Biochemist: The target is a collagen alpha-1(XIV) chain-like protein from Euteleosteomorpha: MLSTEQIRWCLWAPLVLLALVSSFPSKAQGQVPAPRRLRFKVLSPSKLLASWKEPKGDFDSYLFLYNSIPGGQQREIIVSKSDTKVLITDYNPSKDYTVNVIAVSGSEQSRPLQGRHKG

The starting binder is a nanobody: QVQLQESGGGLVMTGGSLRLSCAVSGRTSRISVLAWFRQAPGKEREFVSGMYAYLPFTYSADSVKDRFTISRDKTKNTVYLQMNSLKPEDTAVYYCAAQEPRRERNLTAPEEFDYWGQGTQVTVSS

A model of the two together, with the target as the first chain:
């Protein structure tokens, strides 16, 4: 799979290039603070709980992305800023899961908080 | 309403390259995901590659991830699929599709996409 950064920072390049001054932080050039400490807990053979800590700073909501391997689908859940967990109810314990949690503010986004859960 | 129009299909030799285009018009502000699907004769429509309209995130089916690249020219409201190292099994009608935001959605399931183009034929010969 091509990473978003290899594919084309060109699609977003002007904003990324303007960030040359700082580290990769939230809000250095209007970037959103990232969520923290992604963890997983298996609740049943069909249910996987993902949880995290909220970002340090202002944001509007979360984008929760997950896929499963092999034969994975890419799924997305919009999560309220007051929540810090998602229950995956189509969990299959024979598959591996990759999760990305992204804080969103307007049209801006944080760096993804990525985690992997092996079945 | 959103309108999608594919172009750039055709006949190409194995190992060749082809770039598909999808012109996007209409009320595009509600579109958050754009994707390519394909359907070979006698088979179900399957996901190829997708991207967010407003986030720098793309995702592709494992079978094409090393060979196909999705991209967008926002100034022309056009989505592209660059197809390299083409194989006979890539022969299919290729569709551009678009999805509006929802609380929960499957970004790879064709039944969850709201808008579709008419398709463009790609034929890869030996």
């Amino acid at each position: 799979m091509l990473s978003t950064e290899q594919i084309r920072w060109c699609l977003w390049a002007p904003l990324v290039l303007l960030a040359l001054v700082s580290s990769f932080p939230s809000k250095a050039q209007g970037q959103v603070p990232a969520p923290r400490r992604l963890r997983f807990k298996v609740l049943s053979p069909s249910k996987l709980l993902a949880s995290w800590k909220e970002p340090k700073g202002d944001f509007d909501s979360y984008l929760f992305l997950y896929n499963s391997i092999p034969g994975g689908q890419q799924r997305e859940i919009i999560v309220s800023k007051s929540d810090t967990k998602v229950l995956i109810t189509d969990y299959n314990p024979s598959k591996d899961y990759t999760v990305n949690v992204i804080a969103v503010s307007g049209s801006e986004q944080s760096r993804p908080l990525q985690g992997r859960h092996k079945g | 309403q959103v309108q999608l129009q594919e172009s750039g299909g055709g006949l190409v030799m194995t190992g060749g390259s082809l770039r598909l285009s999808c012109a996007v018009s209409g009320r595009t502000s509600r579109i958050s995901v754009l994707a390519w699907f394909r359907q070979a004769p006698g088979k179900e429509r399957e996901f190829v590659s997708g991207m967010y309209a407003y986030l720098p995130f793309t995702y592709s089916a494992d079978s094409v991830k090393d060979r196909f690249t999705i991209s967008r020219d926002k100034t022309k409201n056009t989505v592209y699929l660059q197809m390299n190292s083409l194989k006979p099994e890539d022969t299919a009608v290729y569709y551009c599709a678009a999805q509006e935001p929802r609380r929960e959605r499957n970004l790879t399931a064709p039944e969850e996409f709201d808008y579709w183009g008419q398709g463009t034929q790609v034929t890869v010969s030996s």

How does it sit?

Structural biologist: Structures and binding effects here are all predictions, not measurements. Numbering is sequential along each chain, not an antibody scheme.

The binder's CDR3 runs alongside the target's Q73 to I78, a loop leading into a strand. Binder R103, R105 and L107 make backbone-to-backbone hydrogen bonds with target I78, E76 and Q74, respectively, and R105 also forms a salt bridge with E76. Binder E104 rests on target I77, while N106 and T108 hydrogen-bond to Q73 and the Q74 backbone.

From CDR2, Y52 lies against the target's L65 and hydrogen-bonds to E76, Y59 leans on target Q74, and L55 and P56 meet target Q109.

Biochemist: Would you expect L55E, F57Y and T58I, all in CDR2, to help the binder engage the target?

Structural biologist: No, they should hinder it badly. The binder shifts, E55 only grazes the target's Q109 where leucine was snug, and positions 57 and 58 lose their faint contacts. A charge may suit that leucine's place poorly, but the three effects can't be separated.

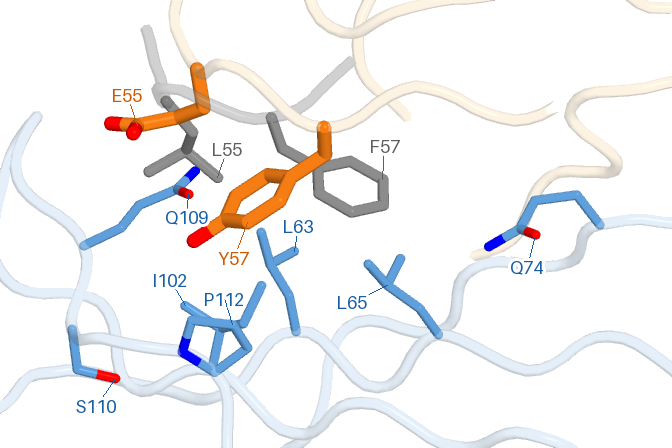
Binder edits F57Y and L55E near target L65, Q74 and Q109, with old side chains gray, new ones orange and target residues blue. Here and below, any dashes link polar atoms that lie close in one sampled model; only those that persist from model to model count as bonds in the text.

Biochemist: Do P56L in CDR2 and R102L in CDR3 make a better or a worse binder?

Structural biologist: A far worse one, by prediction, with no reliable binding arrangement. P56 rests on the target's Q109 in the incumbent, our best design so far, while R102 just brushes target E76 and I78. Losing a positive charge near that glutamate could matter, but this step can't assign blame.

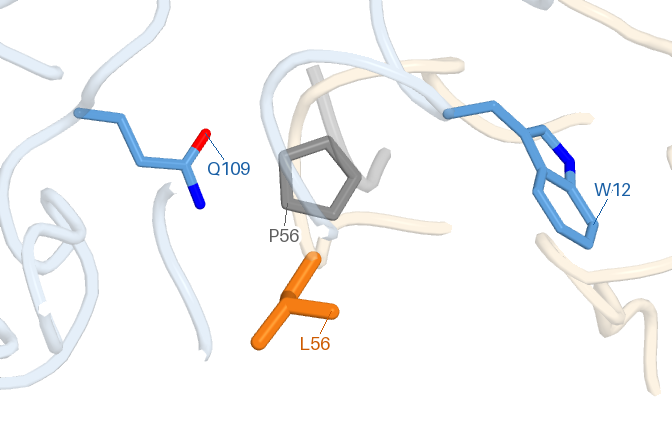
Binder edit P56L with target W12 and Q109.

Biochemist: What does F57Y alone do to the strength of the complex?

Structural biologist: It is predicted to weaken it greatly. The phenylalanine skims the target's T4, L65 and Q74; tyrosine settles against L65, and the binder moves. Perhaps the added hydroxyl is awkward beside a hydrophobic surface, though the contacts don't explain so large a loss.

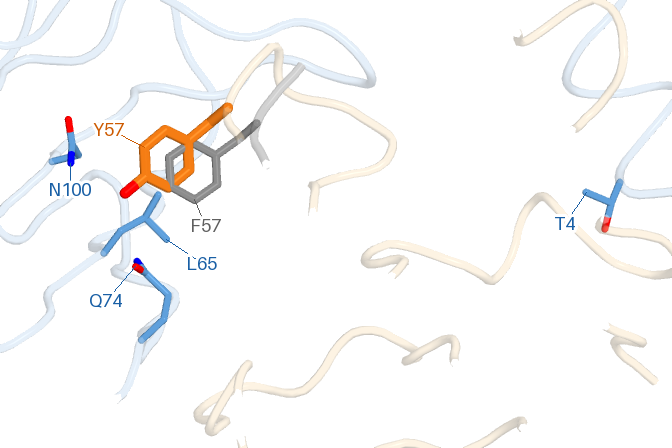
Binder edit F57Y with target T4, L65, Q74 and N100.

Biochemist: R105N with N106T, in CDR3: keep or toss?

Structural biologist: Toss; predicted binding is far worse, and the model can't place the binder with confidence. Asparagine cannot replace arginine's salt bridge to the target's E76. Threonine also changes the side chain that bonds to target Q73 and lies against R75, so either edit could contribute.

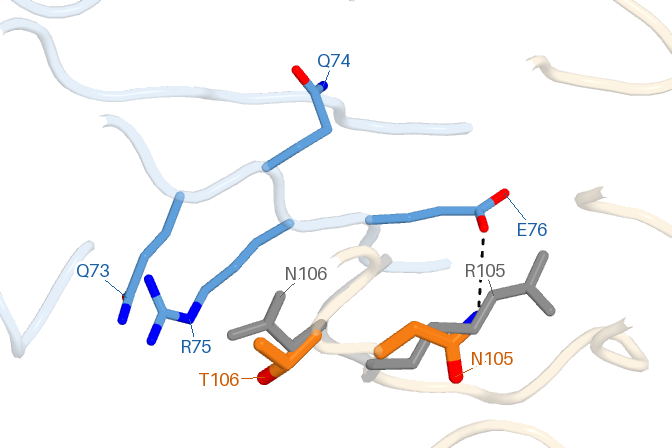
Binder edits R105N and N106T with target Q73 through E76.

Biochemist: Is binding preserved, improved or reduced after Y52T, N106K and T108Y?

Structural biologist: Sharply reduced in the prediction, which finds no dependable fit. Threonine at 52 is probably too short to span the target's L65 and E76. Lysine brings positive charge near target R75, and tyrosine puts a bulky ring where a small hydroxyl-bearing residue bonds to the Q74 backbone. All are plausible costs, none isolated.

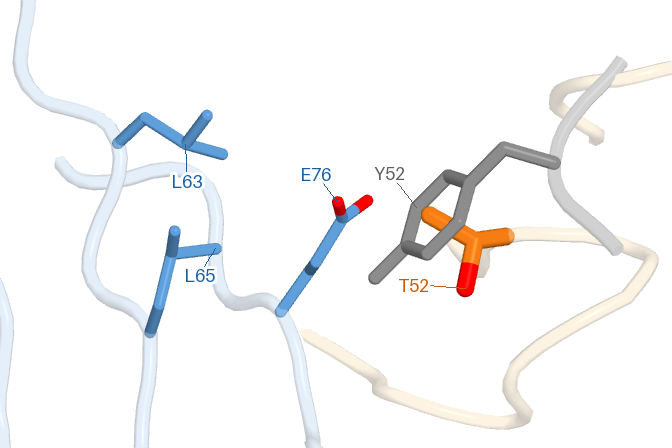
Binder edit Y52T with target L63, L65 and E76.

Biochemist: Does the variant with L55R, P56D and R103N enhance binding?

Structural biologist: No, it is expected to reduce it. The binder repositions, with R55 still against the target's Q109 but D56 holding no lasting contact. N103 keeps the hydrogen bond to target I78, which uses only backbone atoms. I suspect the new CDR2 charges, though the edits come bundled.

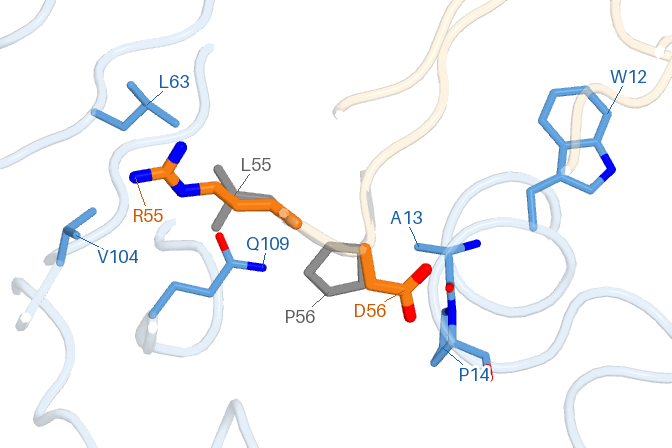
Binder edits L55R and P56D with target L63, V104 and Q109, the old binder overlaid on the new pose.

Biochemist: Should T58F, Y59L and N106Q help engagement?

Structural biologist: No, they should hinder it severely, leaving the binder's position uncertain. T58 hardly reaches the target's T4, so there is little contact to lose there. But leucine removes the ring lying on target Q74, and glutamine lengthens the side chain bonded to Q73, possibly spoiling its geometry.

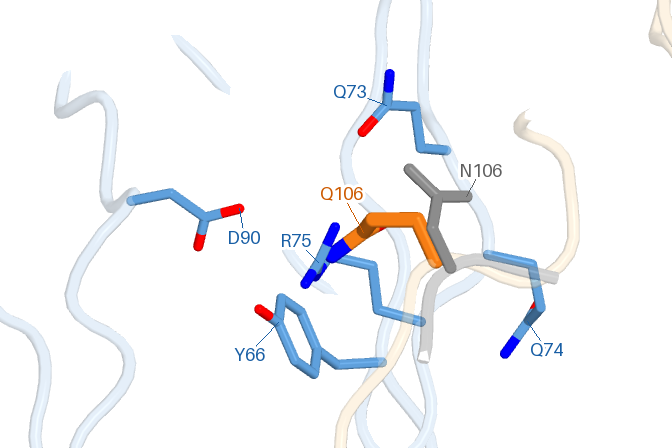
Binder edit N106Q with target Q73, Q74 and R75, the variant overlaid on the earlier pose.

Biochemist: Better or worse with F57Q, N106Q and T108G?

Structural biologist: Much worse, computationally, and no convincing complex emerges. Glutamine at 57 replaces a hydrophobic ring near the target's L65. Glycine strips away the side chain resting on target Q74 and may loosen CDR3. N106Q appears again, but its companions obscure its own effect.

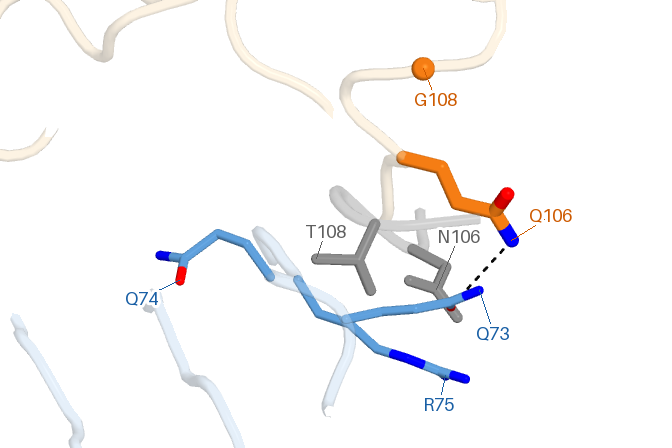
Binder edits N106Q and T108G with target Q73, Q74 and R75.

Biochemist: How does Y59L by itself affect the strength of the complex?

Structural biologist: It weakens it greatly in the model, which no longer settles on a placement. Tyrosine offers the target's Q74 a flat ring with a polar edge, and branched, nonpolar leucine apparently can't stand in. This edit could suffice to explain the earlier result with T58F and N106Q.

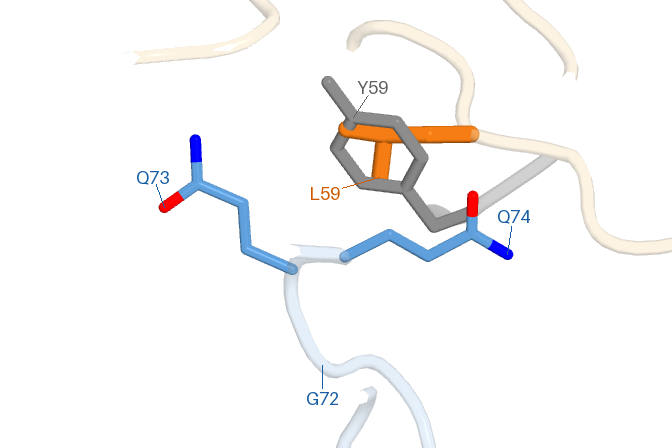
Binder edit Y59L with target G72, Q73 and Q74.

Biochemist: Keep or toss A53Q, Y54W and L55A, in CDR2?

Structural biologist: Toss; expected binding falls steeply, with no trustworthy pose. A53 has no regular target contact, and Y54 only grazes the target's S107 and Q109. Enlarging both might crowd the loop, while alanine at 55 removes most of the side chain meeting Q109.

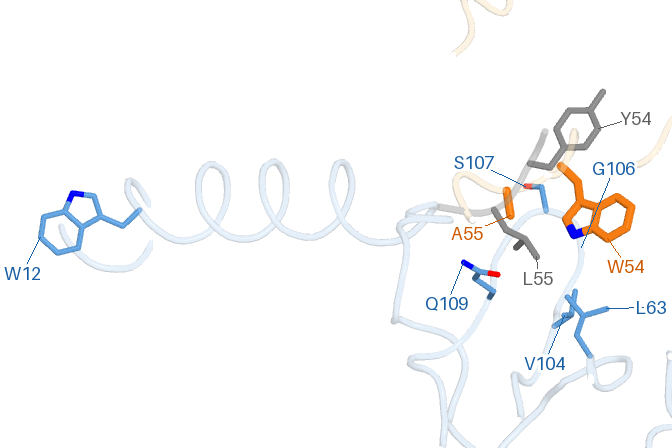
Binder edits Y54W and L55A with target V104, S107 and Q109.

Biochemist: Does R105Y preserve, improve or reduce binding?

Structural biologist: It reduces predicted binding drastically, and the binder has no clear place on the target. Tyrosine is large and can hydrogen-bond, but has no positive charge for the target's E76. Bulk alone seems no substitute for the salt bridge.

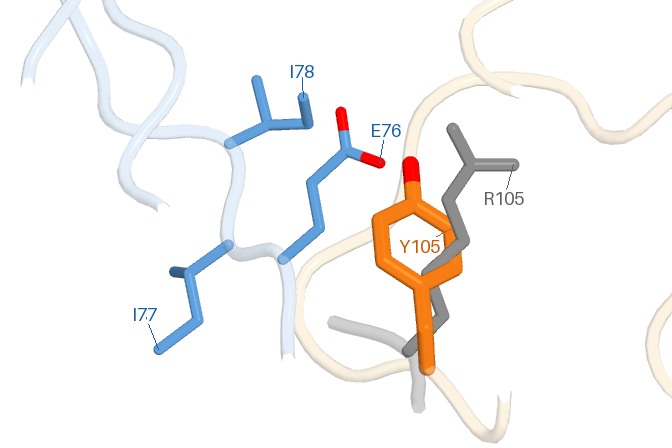
Binder edit R105Y with target E76, I77 and I78.

Biochemist: Does P56L on its own enhance binding?

Structural biologist: Yes, the prediction improves, and this becomes the incumbent. The binder shifts, and where proline simply rested on the target's Q109, L56 makes a hydrogen bond to it through the backbone. Proline lacks a backbone NH and restricts the loop, so leucine may help by lifting those limits. The earlier loss now points to R102L, or to the combination.

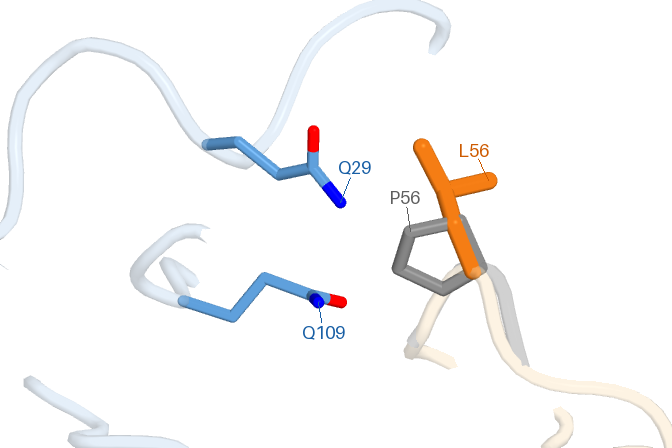
Binder edit P56L with target Q29 and Q109, the old binder overlaid on the new pose.

Biochemist: With L56 carried forward, would you expect L55Q to help?

Structural biologist: No, it should hinder binding. In the incumbent, L55 nestles against the target's L63 and Q109. Glutamine finds no stable contact, the binder moves, and L56 loses its bond to Q109. Leucine's hydrophobic fit probably steadies this part of CDR2.

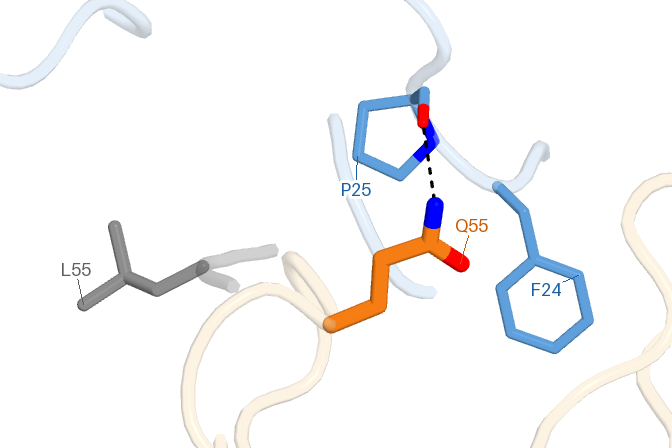
Binder edit L55Q with target F24 and P25, the old binder overlaid on the new pose.

Biochemist: Is the binder better or worse with R105A?

Structural biologist: Far worse, as modelled. Alanine keeps the backbone bond to the target's E76 but loses the salt bridge and side-chain packing. As the binder shifts, Y52 trades its hydrogen bond from target E76 to Q74, L56 lets go of Q109, and F57 leaves Q74. L55 gains contact with target I102, evidently too little to compensate.

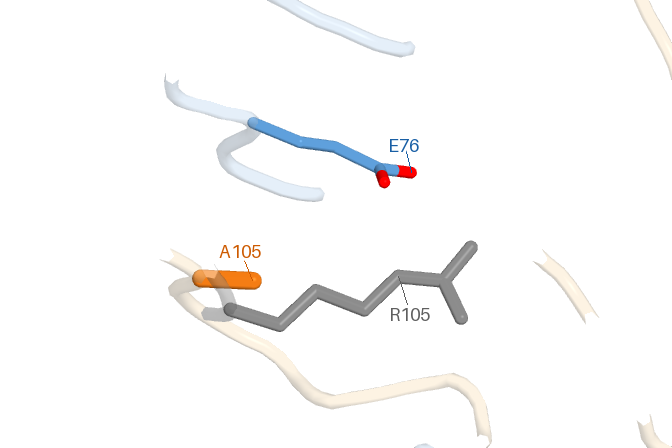
Binder edit R105A with target E76.

Biochemist: What does R105N alone do to the complex?

Structural biologist: It is predicted to weaken it severely, with no credible docking. Asparagine is polar, but short and neutral. Like tyrosine and alanine, it cannot offer the target's E76 a long, positively charged partner, the likeliest common explanation.

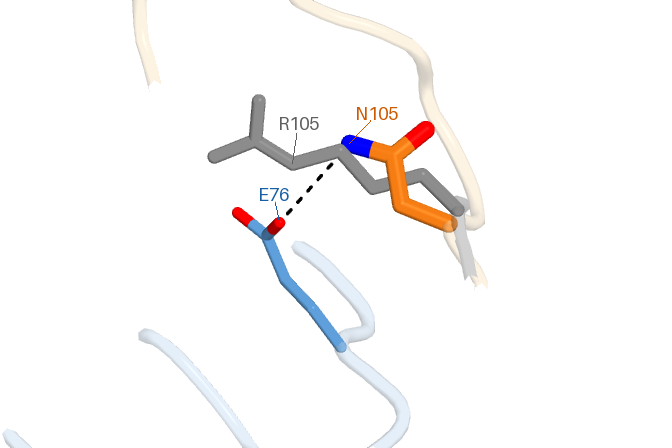
Binder edit R105N with target E76.

Biochemist: L55V, F57N and R103T: keep or toss?

Structural biologist: Toss; computed binding is much worse and the placement unresolved. Valine is hydrophobic but may not reach the target's L63 and Q109. Asparagine removes a ring that now sits against target L65, Q74 and N100. Threonine could in principle retain the backbone bond to target I78, but the individual effects are unknown.

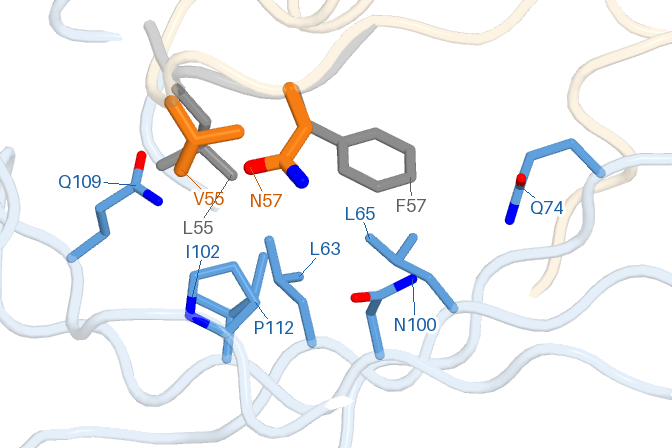
Binder edits L55V and F57N with target L63, L65, Q74 and Q109, the variant overlaid on the earlier pose.

Biochemist: Is binding preserved, improved or reduced by Y54N with N106S?

Structural biologist: Improved, by prediction, so both enter the incumbent. N54 only brushes the target's S107, as tyrosine did. S106 keeps the hydrogen bond to target Q73 but gives up the packing on Q73 and R75. The binder shifts, and T108 also loses contact with Q73. A small polar residue seems sufficient at 106, but these contacts don't explain the gain, and neither edit can claim it alone.

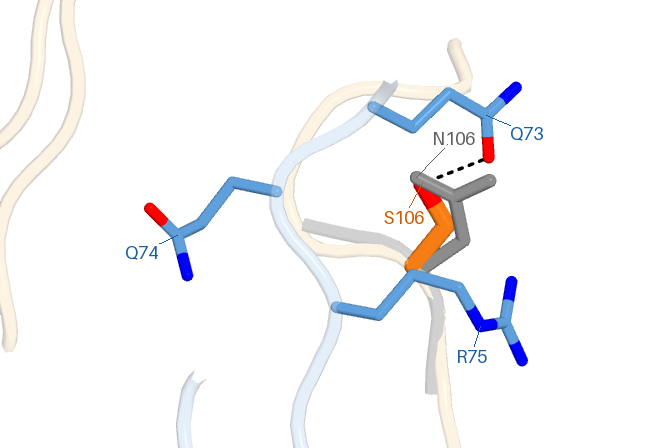
Binder edit N106S with target Q73, Q74 and R75.

Biochemist: Does adding V33F, Y59H and E104D enhance binding?

Structural biologist: Yes, it is expected to, and all three are kept. Position 33, in CDR1, has no steady target contact either way. Histidine lies on the target's Q74, offering a flat, polar ring as tyrosine did. D104 retains the contact with target I77 and the salt bridge to R75 that E104 makes in the incumbent. Elsewhere, binder E112 gains a salt bridge to R75, and L56 packs against target Q109. Those additions may explain the improvement, but can't be traced to one edit.

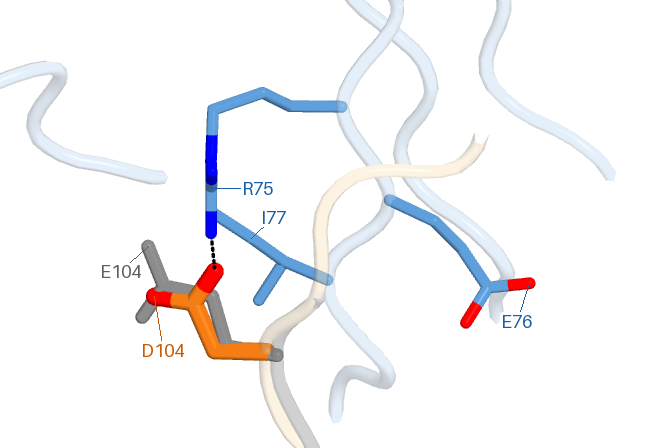
Binder edit E104D with target R75, E76 and I77.

Biochemist: Which design is best overall?

Structural biologist: That last one, carrying V33F, Y54N, P56L, Y59H, E104D and N106S. It is predicted to bind far better than the start, with a confidently modelled interface.

Its sequence is: QVQLQESGGGLVMTGGSLRLSCAVSGRTSRISFLAWFRQAPGKEREFVSGMYANLLFTHSADSVKDRFTISRDKTKNTVYLQMNSLKPEDTAVYYCAAQEPRRDRSLTAPEEFDYWGQGTQVTVSS

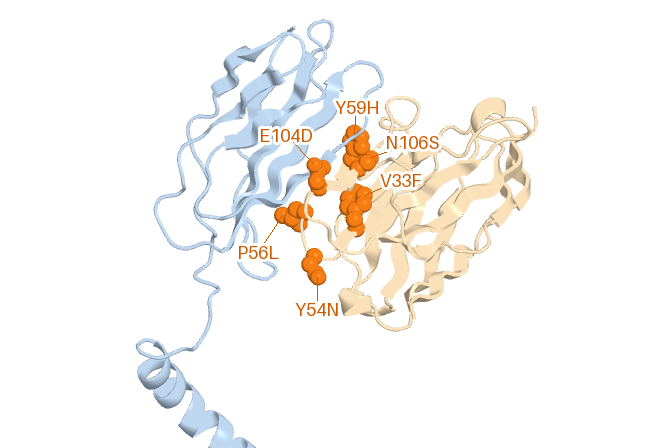
The whole final complex, with the target pale blue, the binder pale orange and side chains that differ from the start as orange spheres.

Biochemist: So what does this target want from a binder?

Structural biologist: The predictions favor a CDR3 that pairs its backbone with the target's Q74, E76 and I78, through binder positions 107, 105 and 103. They favor matching charges along that stretch: arginine at 105 for target E76, and acidic residues at 104 and 112 for target R75. Small polar side chains at 106 and 108 serve target Q73 and Q74, though neither position is tested alone.

In CDR2, they favor hydrophobic leucine at 55 by the target's V104 and Q109, leucine over proline at 56, and phenylalanine at 57 against target L65. Position 59 suits a flat ring with some polarity on target Q74. Y52 stays hydrogen-bonded to target E76, although its only replacement comes with other edits.

They argue against neutral replacements for R105, glutamine at 55, tyrosine at 57 and leucine at 59. Even residues with faint contacts, like the binder's starting F57 and perhaps R102, can be costly to change.